Mutating an antibody against a thioredoxin family protein

The starting design is an antibody Fv that sits mainly on a helical stretch of its target, a thioredoxin family protein from an Acidimicrobiia bacterium.

Target sequence: MIELLRVDDCPACDETAGRLADLVIAHTVRSVSANELPPGTAAPVILDGDKTISGSELSAYLAGLGKLMADWDRFQSDACYLDDDGEVC

Starting design: VH: QVQLKESGPGLVAPSQSLSITCTVSGFSADYILDNWIRQPPGKGLEWLGMILSGGNIHYNSALKSRLSITKDNSKSQVFLKMNSLQTDDTARYYCARIIFLPSSVRIESYWGQGTLVTVSA VL: DIQMTQTTSSLSASLGDRVTISCRASHDVEDYLNWYQQKPDGTLKLLIYYADELESGVPSRFSGSGSGTDYSLTISNLEQEDVATYFCQQTYSASITFGGGTKLEIK

Here is the predicted structure of the unmutated complex.
């Protein structure tokens, strides 16, 4: 389960929460005080299984998650696209 | 941990139907694609189709009229049926499970060893 | 359907070499491009997914590159265990297709 740890008055936390919501993926958001964050991290922090993602790693993590979910959604959809041979379904 | 095993007829006469069972052991996941692939002797891989954990099914467009993929989740089995076999359908038939792991931001792929099906008069 | 072309059907190289295997798609596959290894005993293994993502347990001497219609698999510091046939696969379309394969031998 993906969990977002956030603090109050945190624009970066708001942005990250919005990106997770846009991905339509199961996650929780937990508000904590700064001293409750994993050592050496600053909010926002994503807990993903046994991984802790924060700081400079956060953007790449969200991009990778987005690509994986988009790939799954493509196969769940009956949507077609057009190529040289016409419509491909 | 995840293991797949194909079970099929071995030898089949032309014009008959092929039925192969893929039995999957290991953990369950929310985002699963179960694929069927074949490889004629000395040739490359040809994807036949897949069934998703959500129930959607996709087939190789050139073979679609002859293929049927179904599953039985209670037995952890996926089934391939192919009609109207000809000698050029002789191949090793594989099942493969692709697992999307959003919580780890990665994909896992597991293949059976394949089962040889020979179509001969 | 999207056609995947591996123009080199076989190649031979020496231990320690760097080799590059090419794959061309008939349509832009938007990095939905995988590489598979098939050992001589028939065993299949995913190496690279999404053009450049290394599957868990795959040695770092394997790498993927490319975009659009042109993709490559590079093996650095070639080892004897790398003797195999390598297939590219597109998953952009729900009608999935493989390249014809490139057989790698050590001379």
């Amino acid at each position: 389960m993906i969990e977002l740890l956030r603090v109050d008055d945190c624009p970066a936390c708001d942005e990250t929460a919005g990106r997770l919501a846009d991905l339509v993926i199961a996650h929780t958001v937990r508000s904590v005080s700064a001293n409750e964050l994993p050592p050496g991290t600053a909010a926002p922090v994503i807990l993903d299984g046994d991984k802790t993602i924060s700081g400079s790693e956060l953007s790449a993590y969200l991009a990778g998650l987005g690509k994986l979910m988009a790939d799954w959604d493509r196969f769940q959809s009956d949507a077609c696209y057009l190529d040289d041979d016409g419509e491909v379904c | 941990q995840v293991q797949l095993k194909e079970s099929g007829p071995g030898l089949v006469a032309p014009s008959q139907s092929l039925s192969i069972t893929c039995t999957v052991s290991g953990f369950s996941a929310d985002y699963i694609l179960d694929n069927w692939i074949r490889q004629p002797p000395g040739k490359g891989l040809e994807w036949l189709g897949m069934i998703l954990s959500g129930g959607n099914i996709h087939y190789n467009s050139a073979l679609k009229s002859r293929l049927s993929i179904t599953k039985d989740n209670s037995k952890s089995q996926v089934f391939l049926k192919m009609n109207s076999l000809q000698t050029d359908d002789t191949a090793r038939y594989y099942c493969a499970r692709i697992i999307f792991l959003p919580s780890s931001v990665r994909i896992e792929s597991y293949w059976g060893q394949g089962t040889l099906v020979t179509v001969s008069a | 359907d999207i056609q995947m072309t591996q123009t080199t059907s076989s190649l031979s190289a020496s231990l320690g070499d760097r080799v590059t295997i090419s794959c061309r798609a008939s349509h832009d596959v938007e990095d939905y491009l995988n590489w598979y290894q098939q050992k001589p005993d028939g065993t299949l293994k995913l190496l690279i997914y999404y053009a450049d993502e290394l599957e868990s347990g795959v040695p770092s001497r394997f790498s993927g590159s490319g975009s659009g219609t042109d993709y490559s698999l590079t093996i650095s510091n070639l080892e004897q265990e790398d003797v195999a046939t390598y297939f590219c696969q597109q998953t952009y379309s729900a009608s999935i297709t493989f390249g014809g394969g490139t057989k790698l031998e050590i001379k």

Residues are numbered sequentially along each chain, not by an antibody scheme. Heavy-chain L33, M50 and L52 gather around the target's F75, with L33 and L52 also meeting W72. The third heavy-chain loop lies along the target from Y61 to W72, while light-chain tyrosines cover K67, D71 and R74. Nothing was tested in the laboratory, so all structures and binding effects here are computed.

What does light-chain D to Q at position 31 do? The mutant is expected to bind about as well as the starting design, which remains the working design. The aspartate has no steady target contact and the glutamine only grazes the target's K67, so this position seems peripheral.

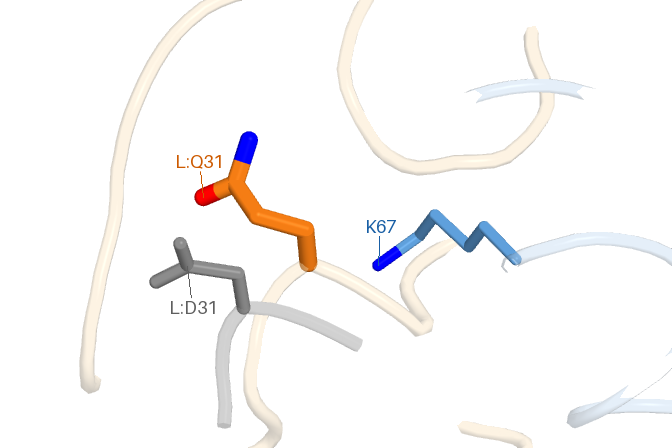
Light-chain D to Q at position 31, with the old side chain gray, the new one orange and the target's K67 blue. Each close-up shows one of several predicted models, with close polar atoms joined by dashes; the description keeps to bonds found in a majority of the models.

How does heavy-chain P to Y at position 102 fare? A weaker binder is expected. Proline rests against the target's L68 and M69, whereas the tyrosine mutant has no reliable modelled placement. The loop may need proline's compact, rigid ring.

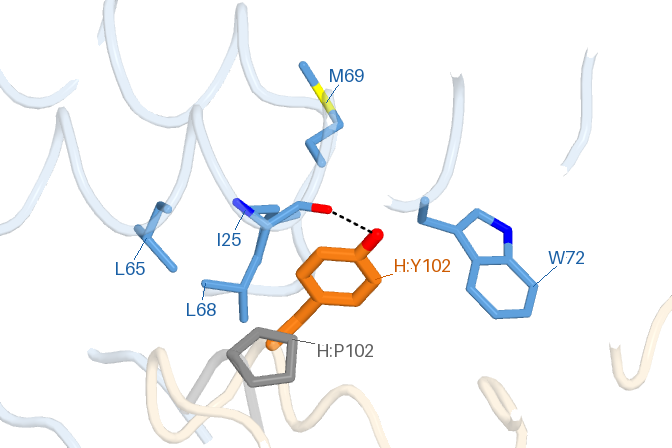
Heavy-chain P to Y at position 102, near the target's L68 and M69.

What about light-chain Y to D at position 92? This mutant is expected to be a stronger binder and becomes the working design. Tyrosine lay against the target's R74; aspartate hydrogen-bonds to it through the backbone, and its negative charge may suit that neighbourhood. Elsewhere, heavy-chain L52 leaves the target's Q76, but heavy-chain N56 meets A79 and heavy-chain I57 pairs backbone to backbone with C80. The benefit may therefore be partly indirect.

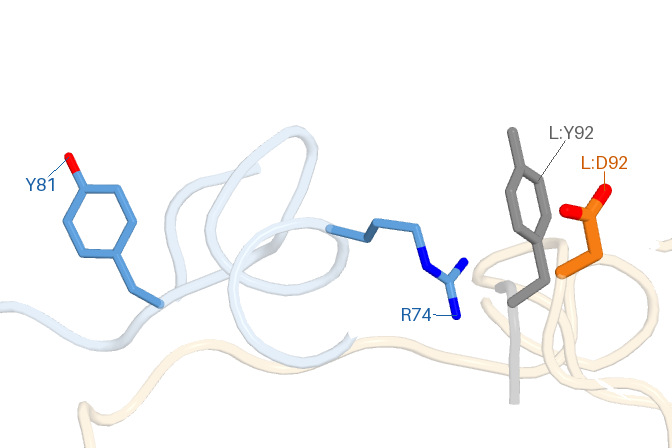
Light-chain Y to D at position 92, with the target's R74 and Y81.

What follows from heavy-chain L to R at position 33? It is expected to be a much weaker binder. Leucine nestles against the target's W72 and F75, and with arginine no dependable pose emerges. A long, charged side chain probably fits poorly against these rings.

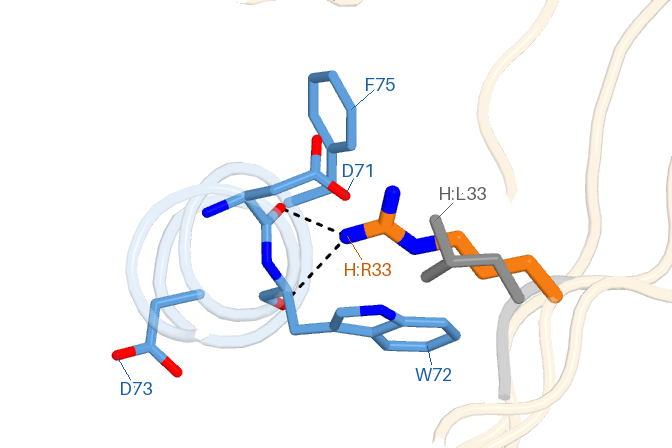
Heavy-chain L to R at position 33, near the target's W72 and F75.

And heavy-chain Y to R at position 59? Predicted binding is essentially unchanged, and tyrosine stays. It touches the target's C80 and E87 and hydrogen-bonds to the latter. Arginine forms a salt bridge with E87 instead, apparently an even trade.

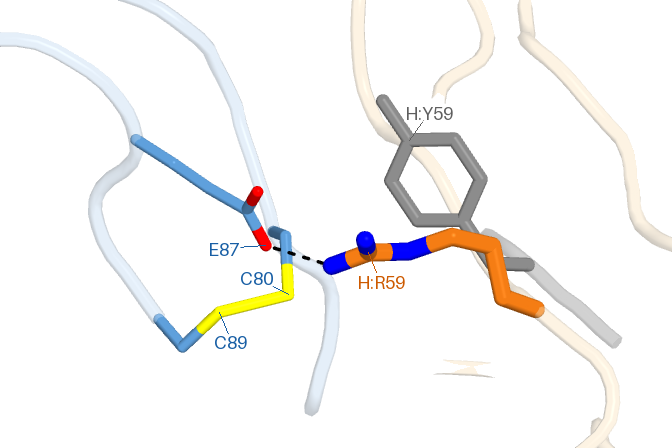
Heavy-chain Y to R at position 59, with the target's C80 and E87.

What happens with heavy-chain H to T at position 58? The mutant is expected to be a weaker binder. Histidine hydrogen-bonds to the backbone of the target's F75 and lies against F75 and A79. Threonine, probably too short, merely brushes D78 and A79. Neighbouring contacts shift too, with heavy-chain I57 and Y59 no longer packing against the target's C80.

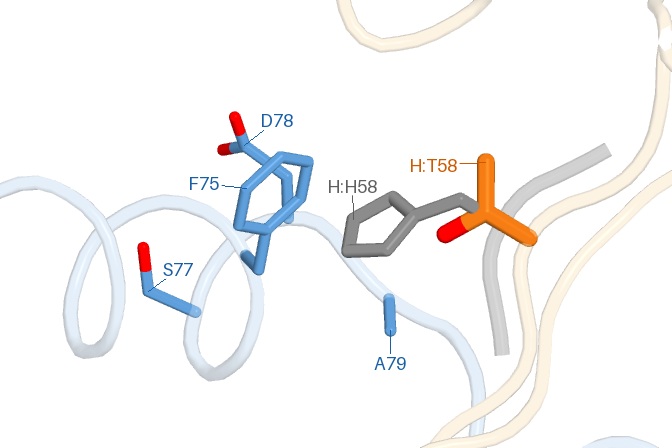
Heavy-chain H to T at position 58, near the target's F75, D78 and A79.

How does heavy-chain S to G at position 104 turn out? A much stronger binder is expected, and the mutation joins D92 in the working design. Serine only skimmed the target's D48 and K51. Glycine makes a backbone hydrogen bond to D48, and heavy-chain S103 now bonds to D48 too, though heavy-chain P102 loses the target's M69. Glycine's conformational freedom plausibly lets the loop settle around the carboxylate.

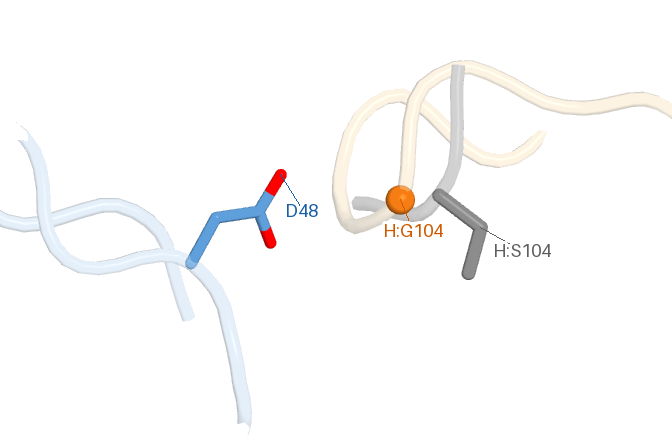
Heavy-chain S to G at position 104, with the target's D48.

What comes of heavy-chain F to N at position 100? This is expected to be a far weaker binder. Phenylalanine spans the target's L68, D71 and W72, while the asparagine mutant cannot be placed with confidence. A small polar amide presumably cannot cover that largely hydrophobic surface.

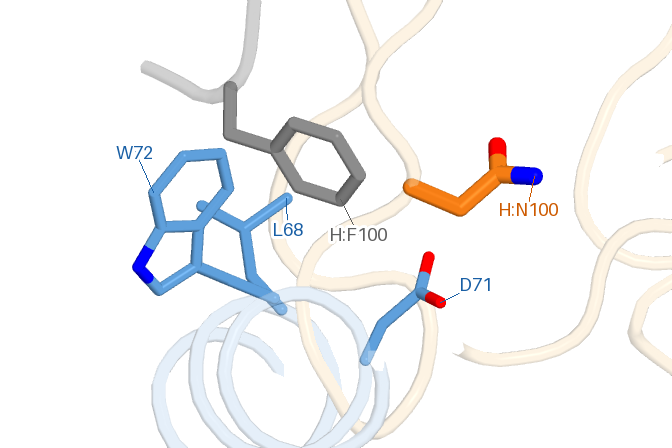
Heavy-chain F to N at position 100, laid onto the earlier design's pose, with the target's L68, D71 and W72.

What does heavy-chain I to A at position 57 do? The prediction is a much weaker binder, with an uncertain pose. Isoleucine pairs its backbone with the target's C80 and packs against C80, L82 and E87. Alanine could make the same backbone bond, so the missing side-chain bulk is the likelier cause.

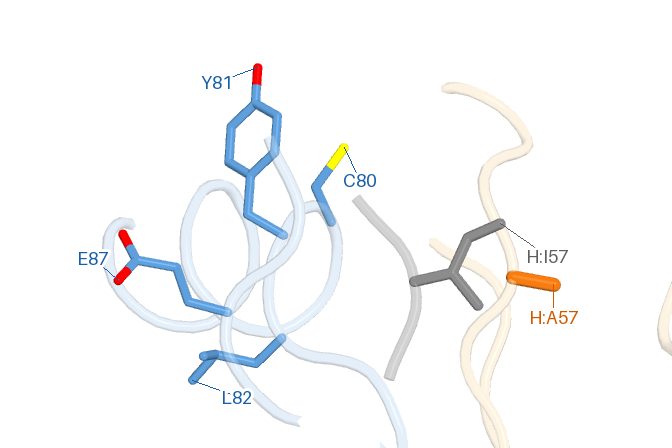
Heavy-chain I to A at position 57, near the target's C80, L82 and E87.

What about heavy-chain V to W at position 105? It is expected to be a weaker binder. Both residues lie against the target's Y61, G64 and L65, so the contacts do not explain the loss. The large ring may crowd the helix.

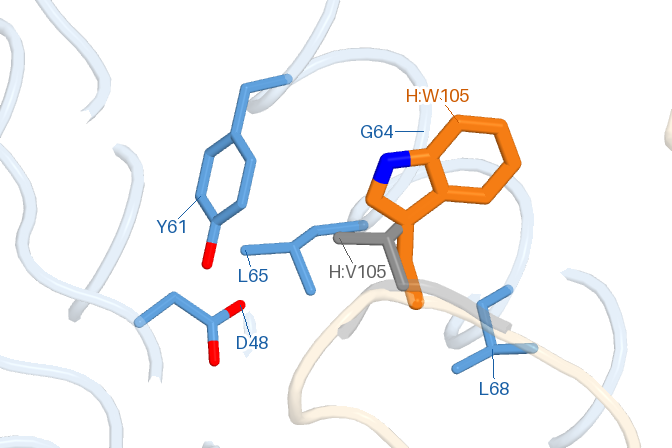
Heavy-chain V to W at position 105, near the target's Y61, G64 and L65.

How does heavy-chain N to G at position 56 fare? A far weaker binder is expected, and its placement is unreliable. Asparagine hydrogen-bonds to the backbone of the target's Q76 and touches A79. Glycine has no side chain to offer and may also loosen the loop.

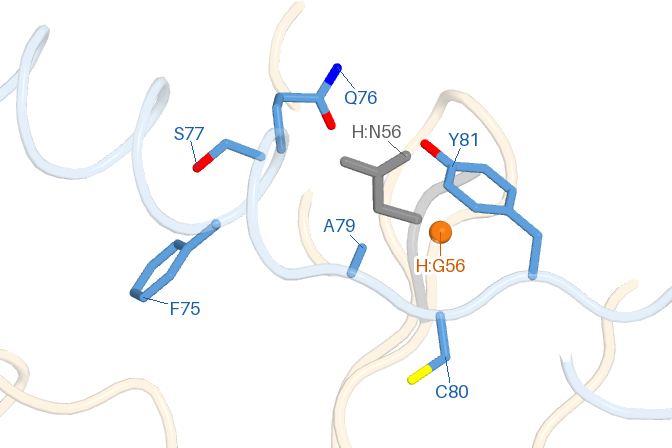
Heavy-chain N to G at position 56, near the target's Q76 and A79.

And heavy-chain Y to R at position 31? Expected binding hardly moves, so tyrosine is kept. Both side chains lie on the target's M69 and W72, arginine probably using its long hydrocarbon stem. Its extra hydrogen bond to the backbone of the target's V24 brings no evident gain.

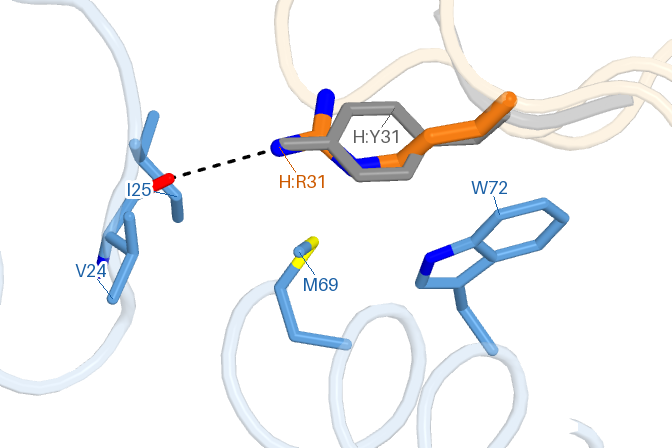
Heavy-chain Y to R at position 31, near the target's V24, M69 and W72.

What follows from heavy-chain P to S at position 102? The mutant is expected to be a much weaker binder. Proline now packs against the target's I25 and L68, whereas serine only grazes these and I2, D48 and L65. With tyrosine also unfavorable, the site seems to need proline's nonpolar ring or its hold on loop shape.

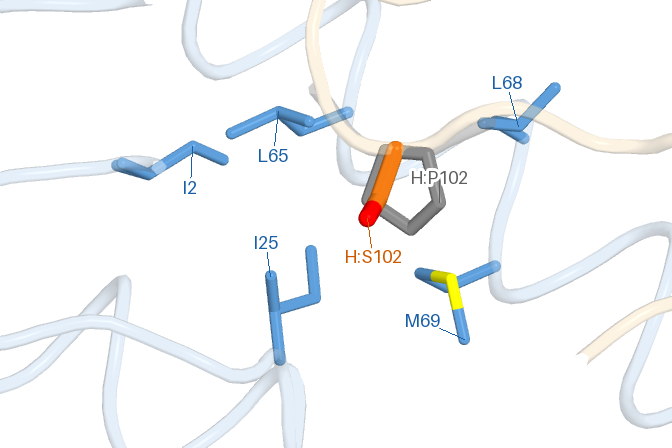
Heavy-chain P to S at position 102, near the target's I25, L65 and L68.

What happens with heavy-chain L to M at position 33? It is expected to be a far weaker binder. Leucine's fit against the target's W72 and F75 gives way to an uncertain pose. Methionine is hydrophobic too, so shape or flexibility may be the problem.

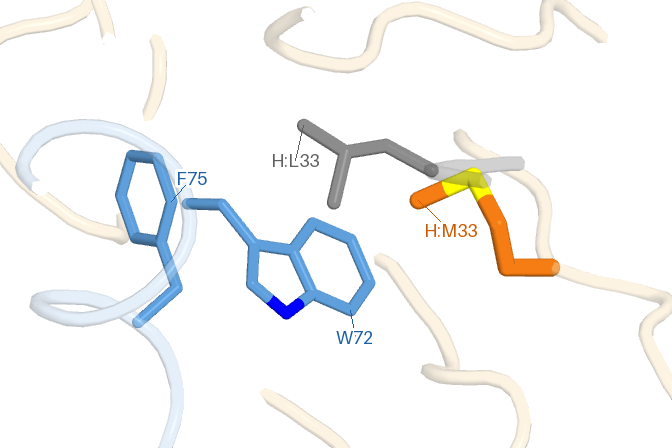
Heavy-chain L to M at position 33, laid onto the earlier design's pose, with the target's W72 and F75.

How does heavy-chain F to T at position 100 turn out? A much weaker binder is expected, with no trustworthy pose. Like asparagine, threonine is small and polar, which suggests that the target's L68, D71 and W72 need the broad cover of phenylalanine.

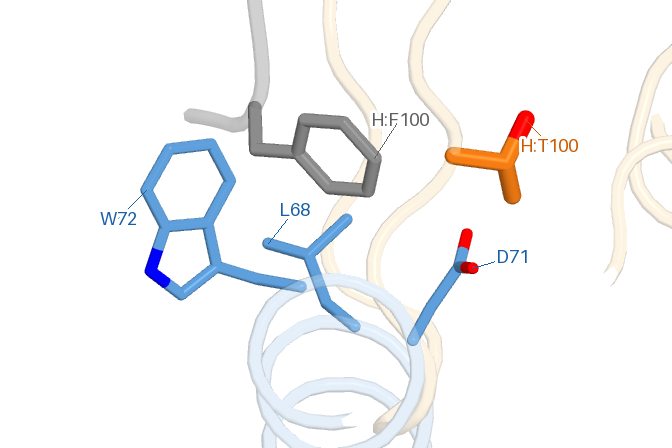
Heavy-chain F to T at position 100, laid onto the earlier design's pose, with the target's L68, D71 and W72.

What does heavy-chain L to H at position 33 do? The mutant is expected to bind about equally well, and leucine stays. Histidine keeps the contacts with the target's W72 and F75, perhaps because it is similarly compact and also branches at its gamma carbon.

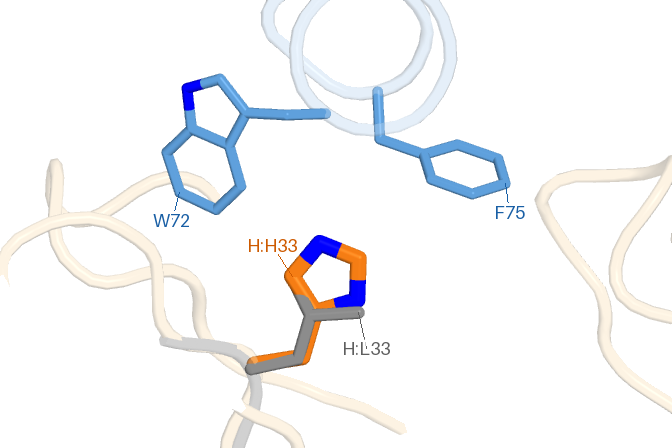
Heavy-chain L to H at position 33, with the target's W72 and F75.

What comes of heavy-chain L to W at position 33? It is expected to be a much weaker binder. Tryptophan keeps the target's W72 and F75 and adds D71, so lost contacts are not the explanation. Taken with arginine, methionine and histidine, it suggests a space with little room for long or bulky side chains.

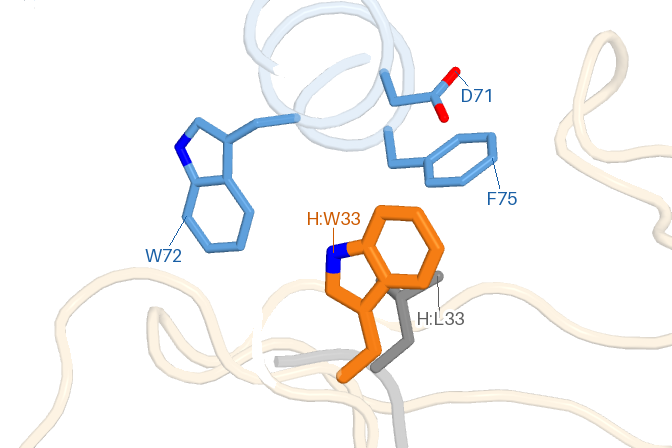
Heavy-chain L to W at position 33, with the target's D71, W72 and F75.

The best design overall carries light-chain Y to D at position 92 and heavy-chain S to G at position 104. It is expected to be a much stronger binder than the starting design, and its interface is predicted with confidence.

Final design: VH: QVQLKESGPGLVAPSQSLSITCTVSGFSADYILDNWIRQPPGKGLEWLGMILSGGNIHYNSALKSRLSITKDNSKSQVFLKMNSLQTDDTARYYCARIIFLPSGVRIESYWGQGTLVTVSA VL: DIQMTQTTSSLSASLGDRVTISCRASHDVEDYLNWYQQKPDGTLKLLIYYADELESGVPSRFSGSGSGTDYSLTISNLEQEDVATYFCQQTDSASITFGGGTKLEIK

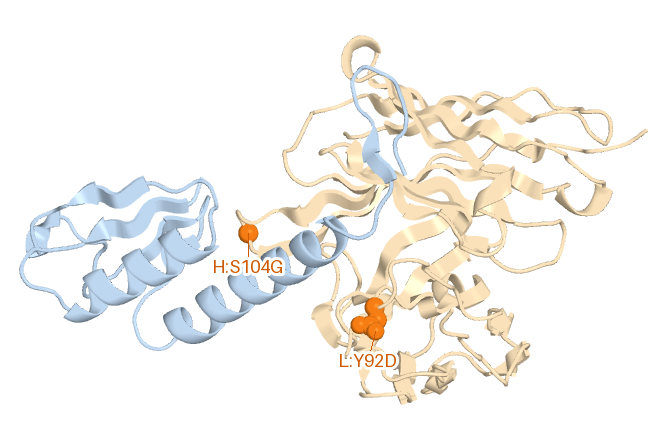
The whole final complex, with the target pale blue, the binder pale orange and side chains that differ from the start as orange spheres.

What does this target want from a binder? Against its L68, W72 and F75 surface, the predictions favor well-fitted packing: phenylalanine at heavy-chain 100, proline at 102 and a compact leucine or histidine at 33. Valine suits heavy-chain 105 beside the target's Y61, and glycine at 104 goes with hydrogen bonds to the target's D48.

Along the target's F75 to C80 stretch, they favor heavy-chain N56 and H58 for bonding to the backbone, with I57 for packing. Near the target's R74, they prefer aspartate to tyrosine at light-chain 92. Light-chain 31 and heavy-chain 31 and 59 tolerate the polar replacements tried.

The predictions argue against trimming heavy-chain 56, 57, 58 or 100, replacing proline at 102, or putting long or bulky side chains at 33 and tryptophan at 105.